# Side chains at the interface of a minibinder and an NTF2-related export protein

Our target was an NTF2-related export protein from Neoptera, a group of winged insects. Its binding site spanned helices, strands and loops, mixing hydrophobic and polar side chains.

Target sequence: MSLNPQYEDIGKGFVQQYYAIFDDPANRANVVNFYSATDSFMTFEGHQIQGAPKILEKVQSLSFQKITRVITTVDSQPTFDGGVLINVLGRLQCDDDPPHAFSQVFFLKANAGTFFVAHDIFRLNIHNSA

Starting binder, a helical design of 87 residues: SESPEEVKENLKKLLKEFKKLRREIKKEYKKTGKKEFKRLIILASLAIKQLEKVLKYAKSSEYSFIYMFLAGAYEDIKSLFEEVKAQ

Here is the predicted structure of the unmutated complex.
């Protein structure tokens, strides 16, 4: 059996926990605990980063302190290897900057009864190309 | 499969194991100065901080979910520690 029947609850629970940690500047660095030291891959606004140590450096390099976030959609799908693919849509405001729509994709890979974020793709939905 | 009390005890055990692992990595860092060990100490320290916060503040309904990720992080850090040590 490769599909996890709990994929919806896992996806919703993960998104709640991830943003509760990330949006709190005192705890933000602890999102690194969701990633593998070697196997996690993050694309943040087009910049590609591999491994929890480098992901931590990226998260700590972000200049904003305060985040106001409204999640409008969480879509979850089970994957053939027992994992969960998650699509998040919403809006966020960093400090006093204008709020922006965002999208974020997480892939939770199953590993012997545990999970880690194998893939993470984050984009602000800014379309200002001429 | 496990009661909230059982999962809480597993979290406490995991915290003890993380602290032991961090001590071992610190010992190797003192011997070799390898940058990889310093990075692993930082990761272990964040996991320890997270475990302490969960044990102090989290609702019992969150224990299994948090354990699921932190147990994986422990095995990953331990495996990488042994790999770097063998180099």
């Amino acid at each position: 059996m490769s599909l996890n029947p709990q994929y919806e609850d896992i996806g919703k629970g993960f998104v709640q926990q991830y943003y509760a940690i990330f949006d709190d500047p005192a705890n933000r660095a602890n999102v690194v605990n969701f990633y593998s030291a070697t196997d996690s891959f993050m694309t943040f606004e087009g910049h590609q980063i591999q491994g929890a140590p480098k992901i931590l450096e990226k998260v700590q390099s972000l200049s904003f302190q305060k985040i106001t976030r409204v999640i409008t959609t969480v879509d979850s799908q089970p994957t053939f290897d027992g994992g969960v693919l998650i699509n998040v849509l919403g809006r966020l405001q960093c400090d006093d900057d204008p709020p922006h729509a965002f999208s974020q994709v997480f892939f939770l890979k199953a590993n012997a009864g545990t999970f880690f974020v194998a893939h993470d793709i984050f984009r602000l939905n800014i379309h200002n190309s001429a | 499969s496990e009661s909230p009390e059982e999962v809480k005890e597993n979290l406490k055990k995991l915290l003890k194991e993380f602290k032991k692992l961090r001590r071992e990595i610190k010992k190797e860092y003192k011997k070799t100065g390898k940058k990889e060990f310093k990075r692993l100490i930082i990761l272990a320290s964040l996991a320890i901080k997270q475990l302490e916060k969960v044990l102090k503040y989290a609702k019992s309904s969150e224990y299994s979910f948090i354990y699921m990720f932190l147990a994986g992080a422990y095995e990953d850090i331990k495996s990488l520690f042994e790999e770097v040590k063998a180099q």

Nothing here was measured: the structures were predicted, and each verdict on binding reflected how a model rated the interface. We compared each mutant with the parent sequence, meaning the best design up to that point.

## F69G

Let's begin on the binder's third helix, where F69 nestled among target F14, F34, L108, F115 and F116. With glycine there, the mutant was far inferior by the score. The model could not place it confidently, probably because removing the ring left that hydrophobic cluster unfilled.

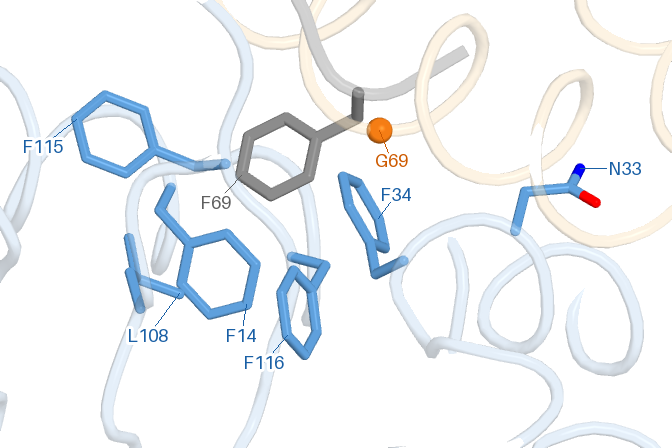
F69G, with the old side chain gray, the new residue orange, and target residues including F14, F34 and F116 blue. The close-ups each come from a single predicted structure, whose polar contacts are dashed; the text follows the consensus of the predictions, so the two can differ.

## D76W

Binder D76 hydrogen-bonded to target S36 and the backbone of A37. Tryptophan in its place was inferior by the score. No reliable pose emerged, but a bulky ring presumably could not replace a carboxylate accepting hydrogen bonds from this loop.

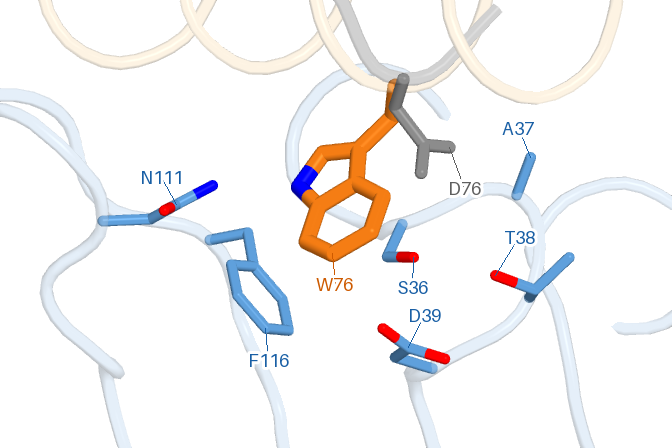
D76W beside target S36, A37 and T38.

## L43K, K53L, M68A and G72L

In the parent sequence, L43 lay against target V32, A52 and P53, K53 hydrogen-bonded to N27, M68 rested on F115, and G72 grazed T114. By the score, this mutant was far inferior. Its placement was uncertain, and charge on a hydrophobic patch, lost contacts or crowding could each have contributed.

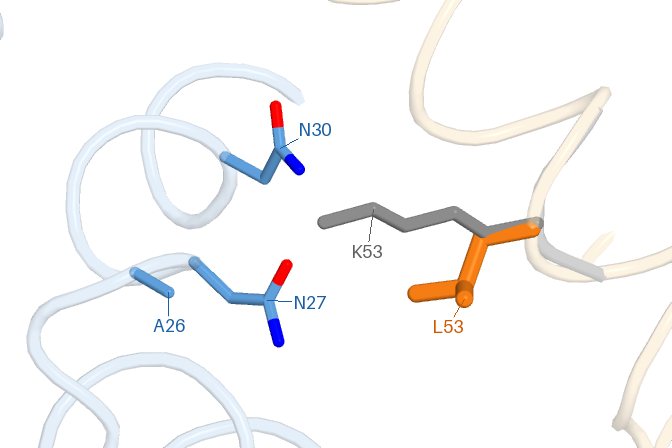
K53L laid onto the parent's pose, near target A26, N27 and N30.

## L46Q, I66N, D76Y and L80W

Binder L46 had touched target V32 and L56, I66 had met Q17, and D76 and L80 had engaged the target loop from S36 to T38. Changing all four proved far inferior by the score. Without a trustworthy pose, we could not apportion blame, although D76W had already suggested that aromatics suited position 76 poorly.

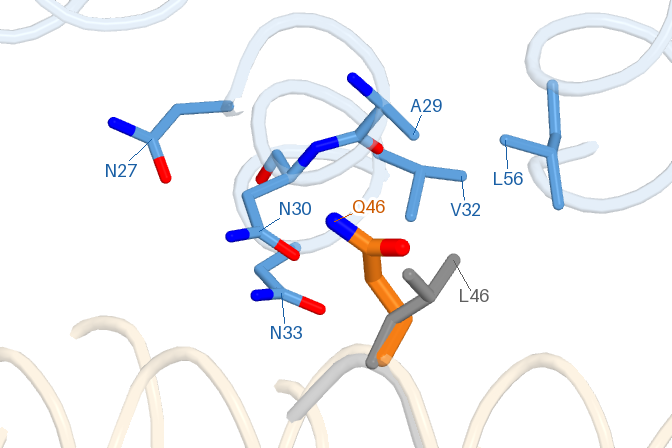
L46Q laid onto the parent's pose, near target V32 and L56.

## F65A

Binder F65 lay across G13, F14 and Q17 on a target helix. The alanine mutant was far inferior by the score, with no dependable pose. Glycine leaves room on a helix surface for a broad ring, and a methyl group probably covered too little of it.

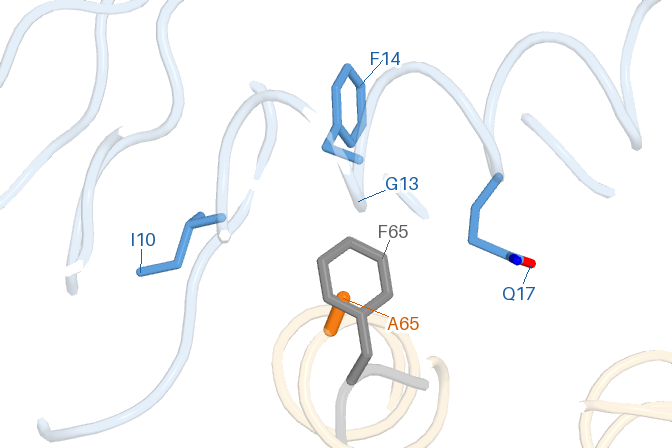
F65A facing target G13, F14 and Q17.

## L43V

What about a conservative change to binder L43, which touched target V32, A52 and P53? Valine was inferior by the score, and its contacts were uncertain. It is shorter than leucine and less comfortable in a helix, so hydrophobicity alone was perhaps not enough.

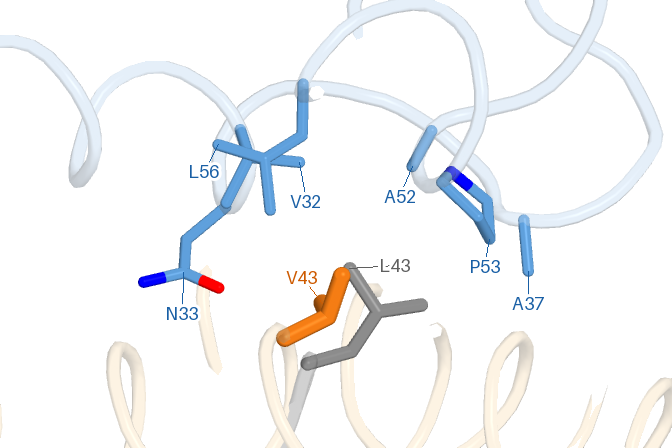
L43V opposite target V32, A52 and P53.

## I42Y, L46Y, M68N and A71Y

Binder I42 and A71 only brushed target L56 and T114, respectively, while L46 sat against V32 and L56, and M68 against F115. The combination came out inferior by the score and could not be placed reliably. Three tyrosines may have crowded the interface, or asparagine may have suited target F115 poorly.

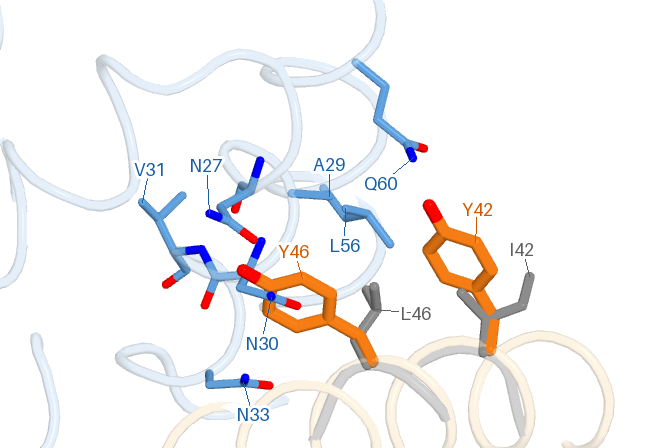
L46Y and I42Y laid onto the parent's pose, near target A29, N30 and L56.

## L46S

Here binder L46, the partner of target V32 and L56, changed alone. Serine was inferior by the score, leaving the starting design still the parent sequence. The pose was unresolved, but a small polar group seemed a poor cover for two hydrophobic side chains.

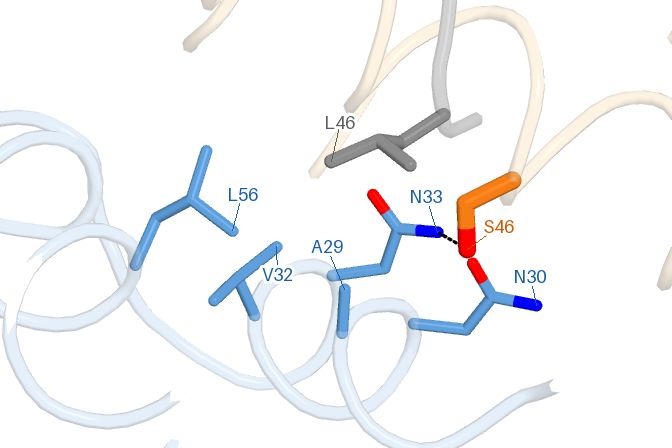
L46S beside target V32 and L56.

## Q50G

On the binder's second helix, Q50 leaned on target N30 and hydrogen-bonded to it. Glycine was superior by the score, and Q50G entered the parent sequence. G50 only skimmed target N30 and N33, so the contacts did not explain the gain. Possibly glutamine's bulk had cost more than its hydrogen bond returned.

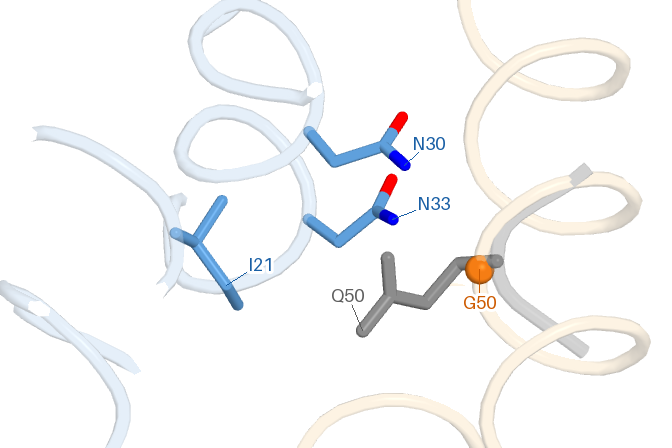
Q50G near target I21, N30 and N33.

## A71N

Binder A71 made only glancing contact with target T114. With asparagine, the mutant was about level by the score and was not kept. N71 did settle against T114, but that extra contact apparently brought little net benefit.

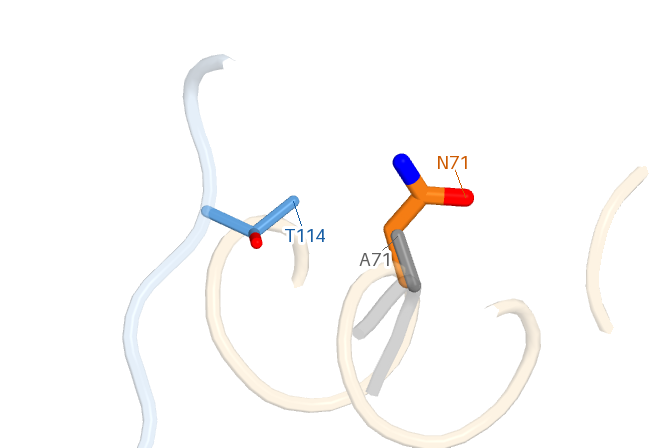
A71N next to target T114.

## K49N, E62F, I66L and L70Q

Binder K49 grazed target A26 and N30, E62 hydrogen-bonded to Q17, I66 also touched Q17, and L70 rested on N33. Together, the mutations were inferior by the score. N49 gained a hydrogen bond to target N30, and F62 lay against Q16 and Q17 without the former bond. L66 and Q70 scarcely reached their partners, and binder F65 lost a contact with target I10. The losses plausibly outweighed the gains.

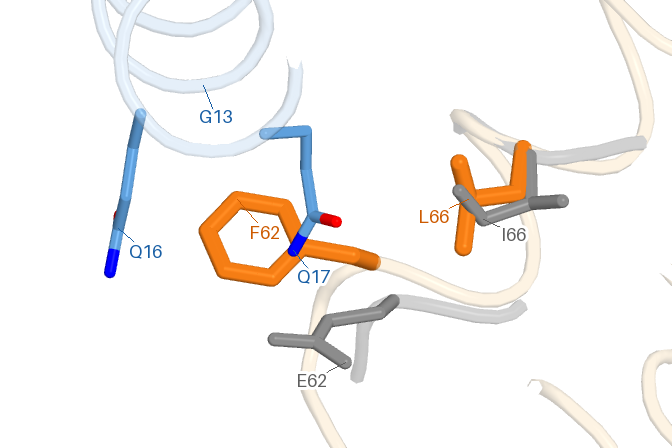
E62F and I66L with target G13, Q16 and Q17.

## L43W, A47T, G50N and G72E

Binder L43 covered target V32, A52 and P53, and A47 made a backbone hydrogen bond to N33. G50 brushed target N30 and N33, as G72 did T114. This mutant was far inferior by the score, and no convincing pose was found. Every mutation added bulk, so crowding was a reasonable suspect.

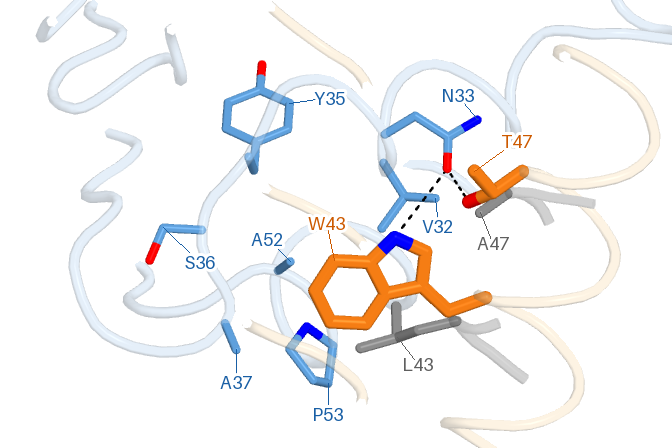
L43W and A47T near target V32, N33 and P53.

## L80Y

Toward the end of the binder's third helix, L80 touched target T38. Tyrosine was far superior by the score and was carried forward. Y80 kept that partner, while binder L46 gained a backbone hydrogen bond to target N30 and binder M68 reached T114. A ring with a polar tip may have suited the loop and adjusted the binder's seating. Tryptophan had appeared here only alongside three other mutations, so it offered no clean comparison.

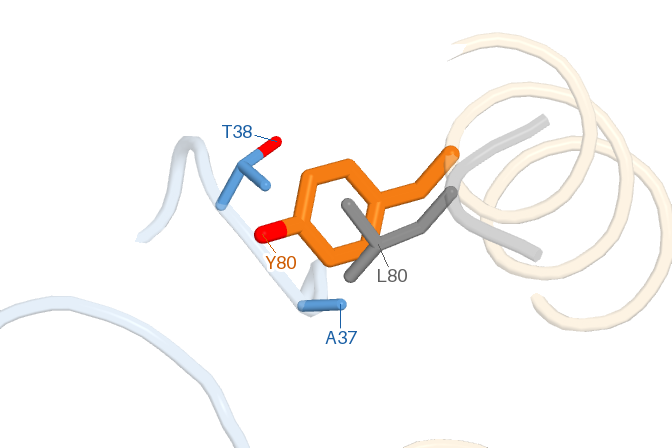
L80Y beside target A37 and T38.

## I66W

By now, binder I66 hardly reached target Q17. By the score, tryptophan was far superior, and it joined the parent sequence. W66 spread over target Q17, I21 and F34, and binder F65 traded target I10 for F34. Binder L46 lost its backbone bond to N30, and K53 its packing against N27. The large ring probably covered hydrophobic surface beyond the reach of isoleucine, leucine or asparagine.

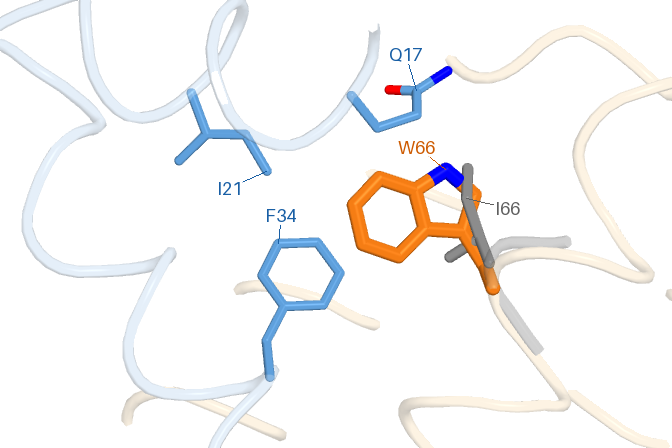
I66W with target Q17, I21 and F34.

## I25F, R39E, E52K and A71L

Binder I25 and E52 had no consistent target contact, R39 lay on target P53, and A71 grazed T114. The mutant was superior by the score, and all four mutations were retained. E39 stayed on P53, L71 pressed against T114, and F25 and K52 still lacked steady partners. Binder L46 regained its backbone bond to target N30, K49 hydrogen-bonded to the A26 backbone, and Y80 added A37. The fit may have shifted, but no single mutation could claim the credit.

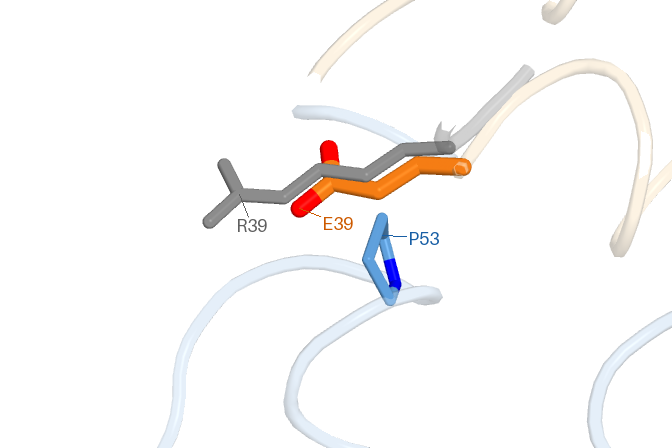
R39E next to target P53.

## A73L

Binder A73 lightly touched target N33. Leucine left the mutant roughly equivalent by the score, so alanine stayed. L73 made fuller contact with N33, but a hydrocarbon against a polar amide presumably offered little.

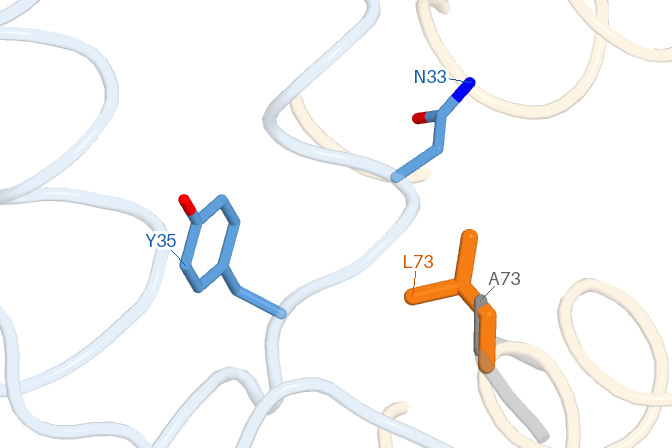
A73L near target N33 and Y35.

## The resulting design and the target's preferences

The best design carried I25F, R39E, Q50G, E52K, I66W, A71L and L80Y. It was far superior to the start by the score, and its interface was predicted with confidence.

Final sequence: SESPEEVKENLKKLLKEFKKLRREFKKEYKKTGKKEFKELIILASLAIKGLKKVLKYAKSSEYSFWYMFLLGAYEDIKSYFEEVKAQ

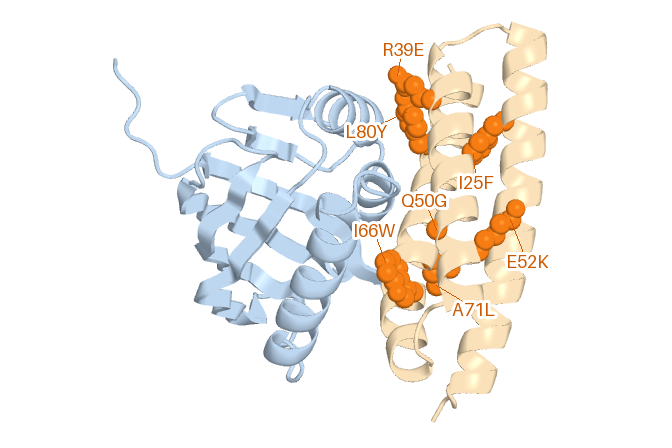
The final complex, with the target pale blue, the binder pale orange, and side chains that differ from the start as orange spheres.

So what did this target want? The predictions favored an aromatic core on the binder's third helix: F65 over target G13, W66 reaching I21 and F34, and F69 in the phenylalanine-rich cluster. On the second helix, they favored leucines at 43 and 46 around target V32, and glycine over glutamine at 50. At the target loop from S36 to T38, they preferred a hydrogen-bonding aspartate at binder position 76 and tyrosine at 80.

Extra contact alone at binder positions 71 or 73 brought no clear predicted gain. The changes to avoid, by these predictions, were stripping the rings from 65 or 69, shortening the leucines at 43 or 46, and putting a bulky aromatic at 76.